Side-chain replacements in a minibinder against an SMI1/KNR4 family protein

The target was an SMI1/KNR4 family protein from Capnocytophaga canimorsus, or possibly one domain of it.

Target sequence: MVVFINQSKSLETKDILEIEQKLSVEIPKYLKEFYLFTNGGEIKDDKCIFIDKNGNDYNIKTFLPMKYRRFEDDILFEELTIHFISKKLLQSNFLVFAIDWGGFPFCYNVDDDAIYFYDLDIGNVLFLANSIREFLMNITTEEEAF

Starting minibinder, 76 residues: QEAPFDELLEAFRELKDSRLDATEFARQRRYLRHEFKEAAREYGFTRGQVERIEAIQEPAFKRFFRLVRQEVEEEQ

Computed backbone of the complex, before any changes:
């Protein structure tokens, strides 16, 4: 069972509206519901691996909070989203909701509701899942040995 | 021989003190983490060796956040 820890202050619907205005995009229903449930955080035990349909694994470090920082140096969902768009690394239809241990972003595409990983080494997005629900369902929390 | 561990430890230390921008820092950090995972399995790093490298990774990861915020603020 997936349990989130280190989440930020809970959001209200009005807070998400503020973020939509900053990003000039409507945040899709299921992503909005996710953030109202948990404003960012990490999956307990820090052994969070998404496995795609080809068997490639992706370590997830943290889910980025909206509006409220968890600690002084924290980065927000809207800040990293703006960063990648302003750097012309992502098109404006992508929202960055999580990152791996290097800082590579997991992205929500508002045009198709699918989940992508932006691979900075390739310079393009890689398809991961058809929905945020599918993405979360394919995260393993089992311990992996080094 | 502990050369693979010592090389990785030094690489993480050099990255932590580097002058890279946020994008290049992220690329190098992901590369080193992948190398660490592979070497730890291949050479059988001890728990103590793993803990030493992990102790450097968290401060370096928070540095990525500071680099991004600094770059965003400079663009404003």

The site on the target included a stretch from Ile99 to Phe104, containing Asp100, Trp101 and two glycines, along with Leu120 and Asp121. It also took in an acidic loop from Phe71 to Ile75, a helix bearing Glu79, Ile82 and His83, and the terminal Phe146. The binder met this surface with helices 2 and 3.

All structures were computed, and every effect on binding was judged from a prediction model's assessment of the interface, without measurement. Each candidate was made from the running best, initially the starting design, and compared with it.

1. R41Q, in binder helix 2, was predicted to be harmless, with no clear benefit. Arg41 had made no consistent contact with the target, so its charge probably mattered little there. The prediction was too uncertain to say what Gln41 touched. The starting design remained the running best.

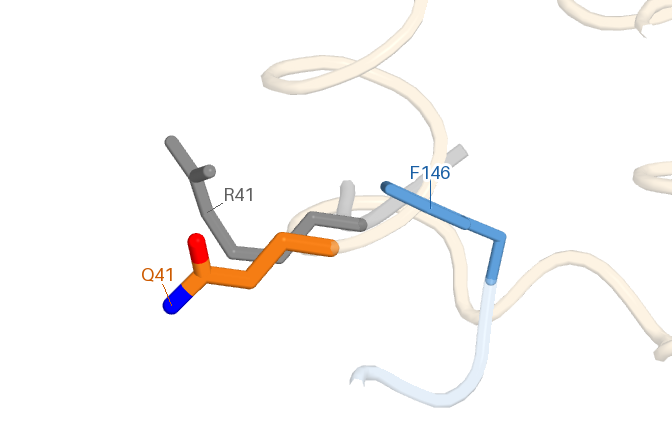
R41Q is shown with target Phe146, with the old side chain gray, the new one orange and the target blue, as in all close-ups. These views use one predicted model apiece and draw its polar contacts as dashes; some don't hold up in repeat predictions, and the text doesn't count them.

2. F64L and R66N, both in helix 3, together came out behind in the prediction. Binder Phe64 had rested on target Gly103, and binder Arg66 had formed a salt bridge with target Asp73. Neither new side chain could be placed reliably. Losing a flat ring over the glycine or a charge beside the acidic loop could have been responsible, but the two effects were not separated. Both replacements were dropped.

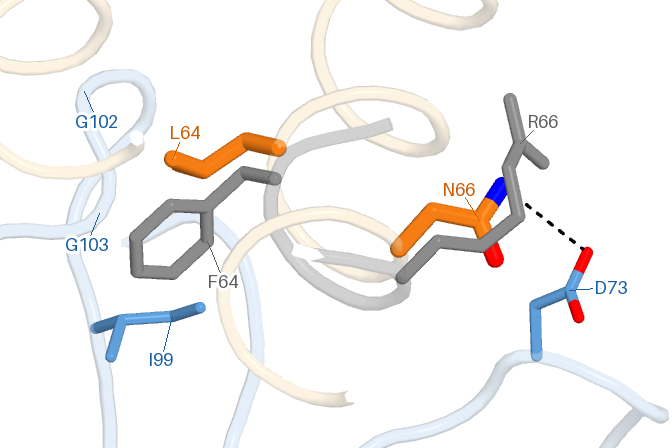
F64L and R66N are shown with target Asp73, Ile99, Gly102 and Gly103.

3. R33F, in helix 2, was predicted to be helpful. Both the arginine and the phenylalanine lay against target Trp101, and a rigid, nonpolar ring may have suited the indole better than a flexible, charged chain. Elsewhere, binder Thr23 reached target Leu120, while binder Phe36 and Lys37 lost contact with target Phe146. This candidate became the running best.

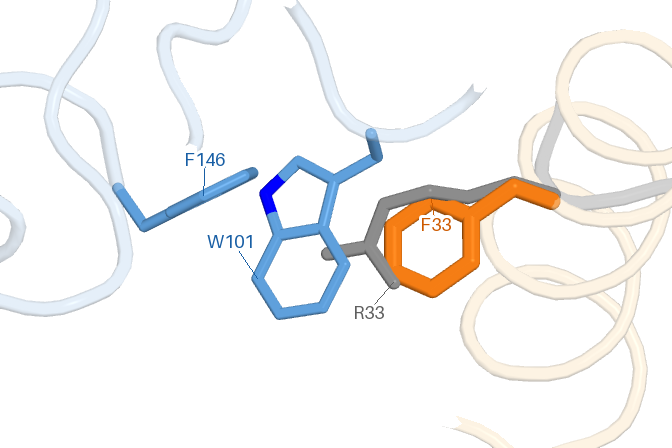
R33F is shown with target Trp101 and Phe146.

4. With T23V in helix 2 and E54R in helix 3, the binder was predicted to bind much more tightly. Val23 kept the threonine's contact with target Leu120, offering that nonpolar side chain a methyl group in place of a hydroxyl. Binder Glu54 had lacked a stable partner, whereas Arg54 formed a salt bridge with target Asp46. Binder Lys37 also paired with target Asp57. Either replacement could have contributed, and both were carried forward.

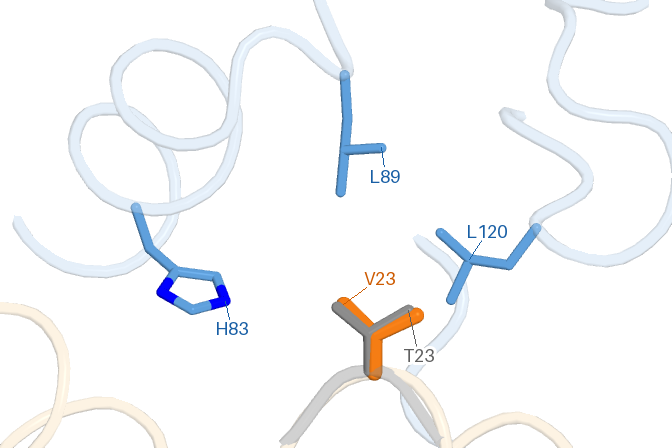
T23V is shown with target His83, Leu89 and Leu120.

5. F12Y in helix 1, combined with R29A and F36A in helix 2, came out ahead in the prediction. Binder position 12 had no lasting target contact before or after. Ala29 stayed against target Gly102 but gave up the arginine's hydrogen bonds to the backbone of target Trp101 and Gly102. Ala36 touched target Phe146, which Phe36 had no longer done, and binder Ile53 and Arg54 joined it. Smaller side chains may have let that target ring settle between the helices, though no replacement was tested alone. All three entered the running best.

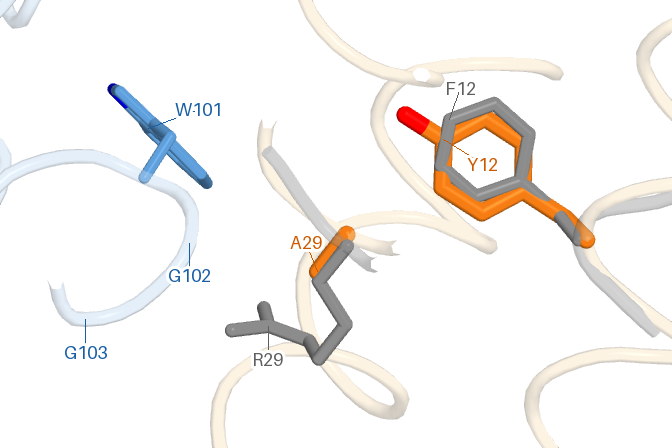
R29A and F12Y are shown with target Trp101, Gly102 and Gly103.

6. F33H in helix 2 and R66Q in helix 3 left predicted binding about unchanged. Like the phenylalanine, His33 lay against target Asn59 and Trp101, and it added a hydrogen bond to the backbone of target Phe146. Gln66 only grazed target Asp73, against which the arginine had packed. Another flat ring therefore seemed acceptable at position 33, although opposing effects could have cancelled. Neither replacement was kept.

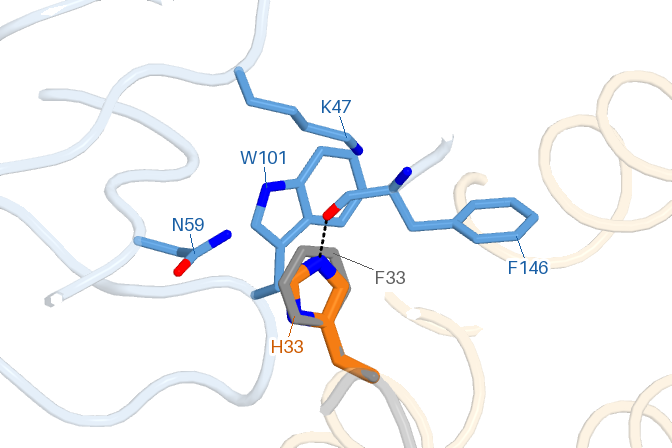
F33H is shown with target Lys47, Asn59, Trp101 and Phe146.

7. R27F, in helix 2, was predicted to be very harmful. Arg27 had touched target Phe104, donated a hydrogen bond to the backbone of target Leu120 and formed a salt bridge with target Asp121. Phe27 reached the same residues but could make neither polar interaction. The likely cost was leaving a carboxylate and a backbone carbonyl beside a nonpolar ring. Arg27 was retained.

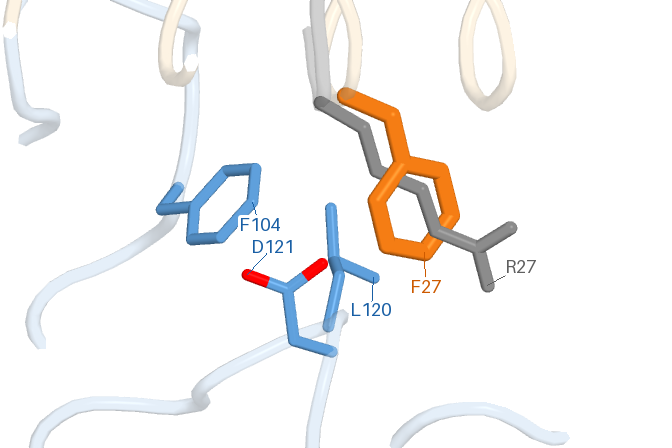
R27F is shown with target Phe104, Leu120 and Asp121.

8. F65N, in helix 3, came out about level in the prediction. Phe65 had spread across target Phe71, Asp74, Ile75 and Ile99. The smaller Asn65 kept the Ile75 contact and made a hydrogen bond to the backbone of target Asp73. That bond may have offset the lost packing, since this loop offered both polar and nonpolar partners. The running best kept Phe65.

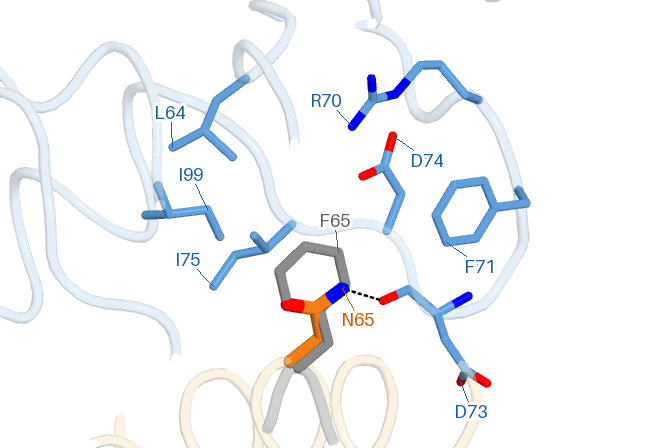
F65N is shown with target residues including Phe71, Asp73, Asp74, Ile75 and Ile99.

9. V72L, near the end of helix 3, made the design more likely to bind, by the model. Val72 had reached only His83 on the target helix, whereas Leu72 also covered Glu79 and Ile82. The longer side chain probably filled the space between the helices better. Binder Glu71 gained a hydrogen bond to target His83, while binder Lys37 lost its salt bridge to target Asp57. Leu72 was carried forward.

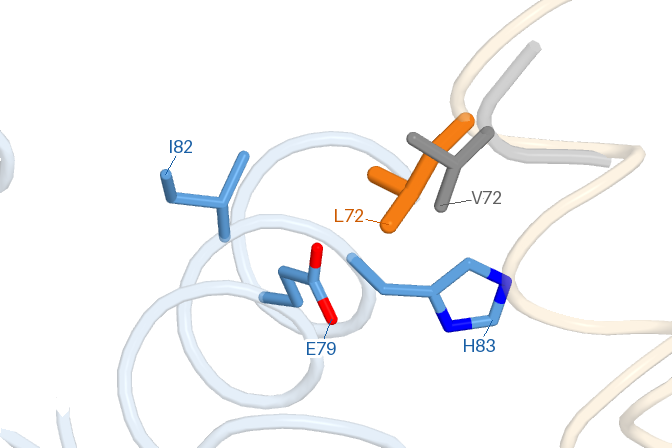
V72L is shown with target Glu79, Ile82 and His83.

10. R54A, in helix 3, was predicted to be harmless. In the running best, Arg54 had leaned on target Phe146 without its earlier salt bridge. Ala54 had no regular partner, and binder Val50 also lost contact with that ring. This tolerance suggested that the gain in candidate 4 owed more to Val23, or to removing the glutamate near target Asp46, than to arginine itself. With no gain from alanine, Arg54 stayed.

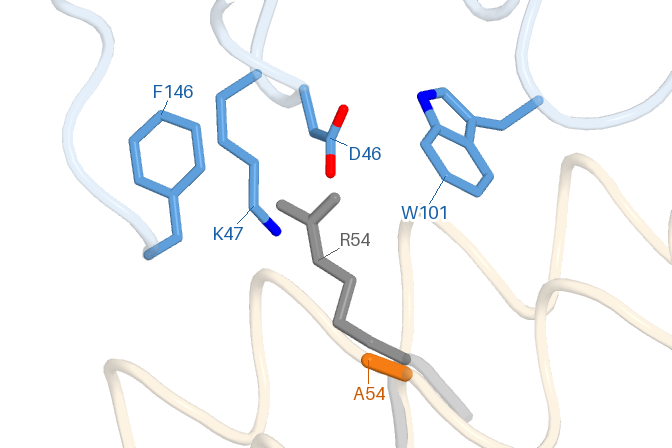
R54A is shown with target Asp46, Lys47, Trp101 and Phe146.

11. A26M, in helix 2, made little difference to predicted binding. Ala26 had touched target Phe104, and Met26 extended to target Phe84 and Leu120 as well. However, binder Arg27 stopped packing against target Phe104, as did binder Arg30 against target Asp100. The added bulk may simply have traded some contacts for others, and the replacement was not adopted.

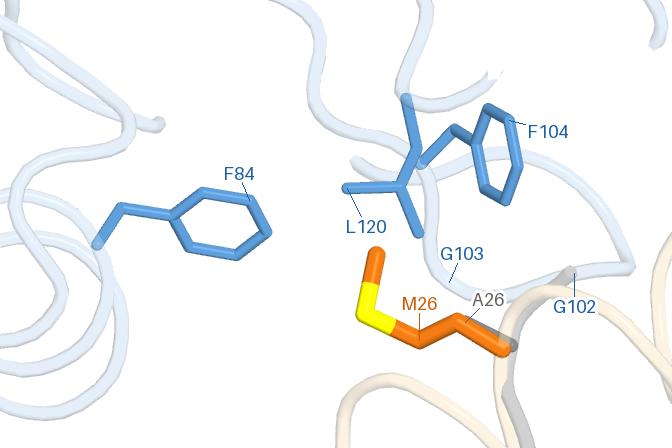
A26M is shown with target Phe84, Gly102, Gly103, Phe104 and Leu120.

12. The candidate carrying A22Q and F33S, both in helix 2, was predicted to bind far more weakly. Ala22 had only brushed target His83, and Gln22 made similarly faint contact with target His83 and Lys87. Ser33 scarcely reached target Trp101, whereas Phe33 had sat against both that residue and target Asn59. Loss of the ring was the likelier cause, though this pair did not isolate it. Both replacements were discarded.

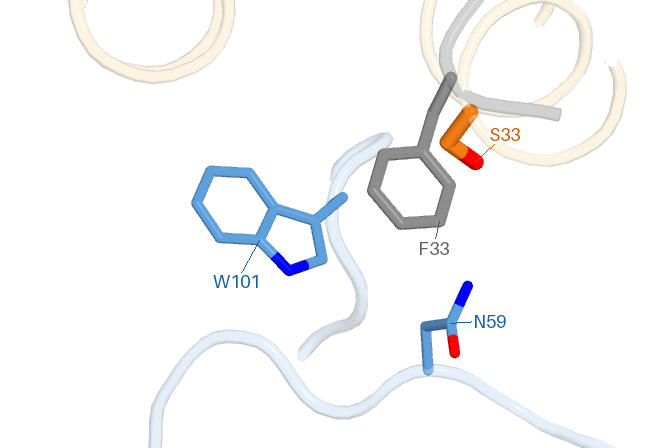
F33S is shown with target Asn59 and Trp101.

13. D17A, in helix 1, was neutral in the prediction. Neither the aspartate nor the alanine held a contact with the target, consistent with a position outside the interface where charge mattered little. The running best was unchanged.

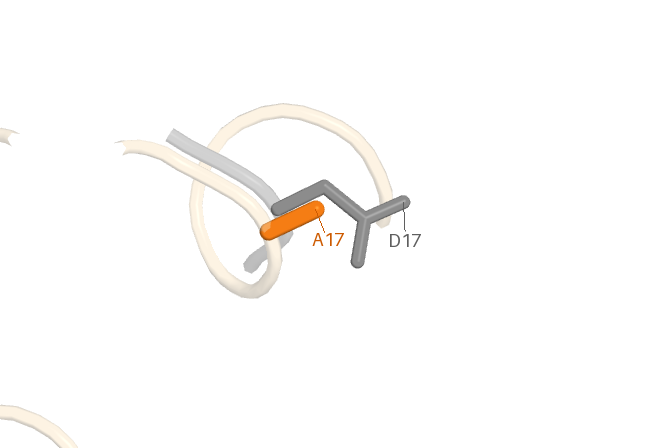
D17A is shown with no target residue near enough to be drawn.

14. L72N, in helix 3, left the design about as likely to bind, by the model. Asn72 kept the leucine's contact with target His83, lost that with target Ile82, and exchanged packing on target Glu79 for a hydrogen bond to its backbone. Asparagine resembles leucine in length and branching, so reach may have mattered more here than hydrophobicity. The salt bridge from binder Arg54 to target Asp46 also returned. Leu72 stayed in place.

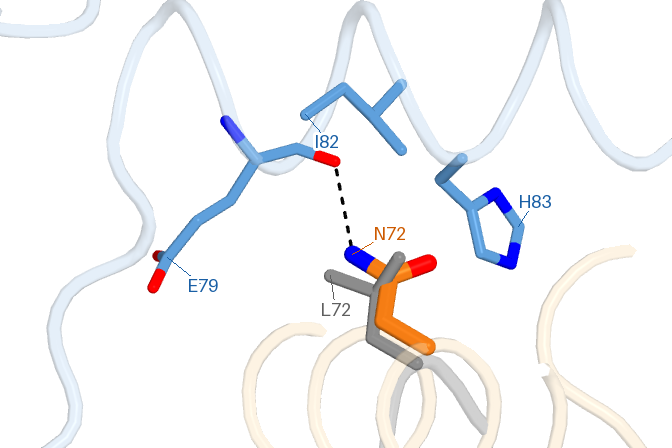
L72N is shown with target Glu79, Ile82 and His83.

15. L72Y, at the same position, was predicted to be harmful. Tyr72 touched target Ile82 but lost the leucine's contacts with target Glu79 and His83. Binder Glu71 still met that histidine but no longer formed a hydrogen bond to it. Taken with valine, leucine and asparagine, this suggested that a medium-sized side chain fitted best and that the ring was too bulky. The replacement was dropped.

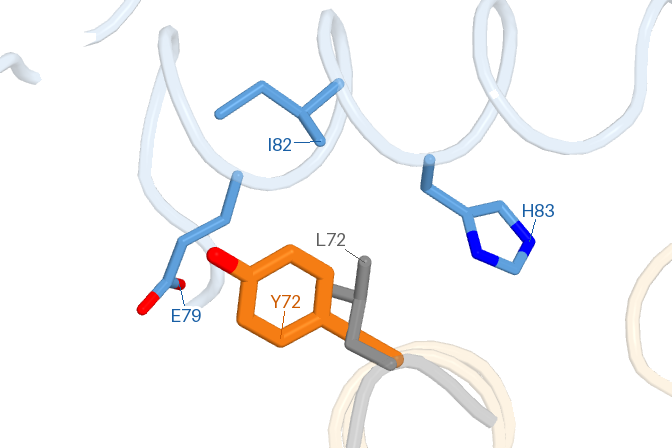
L72Y is shown with target Glu79, Ile82 and His83.

16. F61I, in helix 3, came out ahead in the prediction. Binder Phe61 had contacted target Lys61, Thr62 and Ile99. The isoleucine lost Thr62, kept the others and added target Trp101 and Gly102. Binder Arg54 and Gln57 also reached that tryptophan, and binder Phe64 met target Leu80. A more compact nonpolar side chain may have allowed helix 3 to seat better. The replacement was kept.

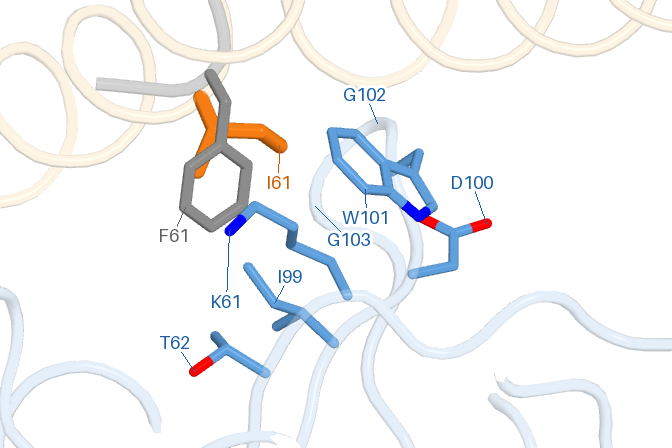
F61I is shown with target Lys61, Thr62 and Ile99 through Gly103.

Candidate 16 was the best overall, carrying F12Y, T23V, R29A, R33F, F36A, E54R, F61I and V72L. It was predicted to bind far more tightly than the starting design, and its interface was modelled with confidence.

Final sequence: QEAPFDELLEAYRELKDSRLDAVEFARQARYLFHEAKEAAREYGFTRGQVERIRAIQEPAIKRFFRLVRQELEEEQ

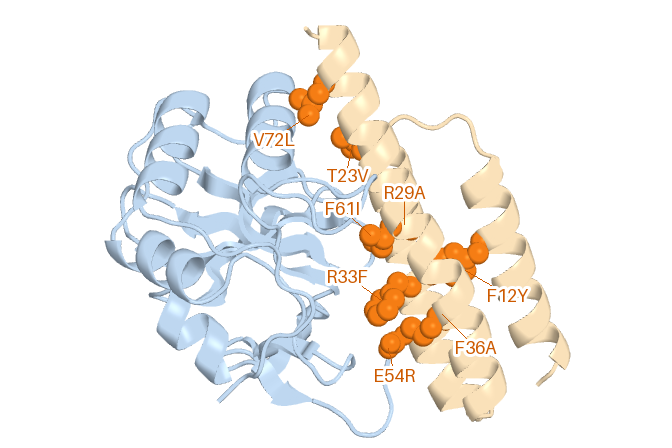
The whole final complex is shown with the target pale blue, the binder pale orange and the side chains that differ from the start as orange spheres.

On binder helix 2, the predictions favored arginine at position 27, paired with target Asp121, and a flat ring at 33 against target Trp101. Valine at 23 and alanines at 29 and 36 were favored only as parts of combined replacements. Binder Ala36, Ala40, Val50 and Ile53 gave target Phe146 a nonpolar resting place, and binder Arg30 paired with target Asp100, although of these only position 36 was varied.

On binder helix 3, the predictions favored a compact nonpolar side chain at 61, beside target Ile99 and Trp101, and a medium-sized one, leucine or asparagine, at 72 against the target helix. Position 65 accepted either aromatic packing or a hydrogen bond to the target backbone, and position 54 accepted arginine or alanine. The changes to avoid in the binder, by the model, were phenylalanine at 27, tyrosine at 72, and the pairs A22Q with F33S and F64L with R66N.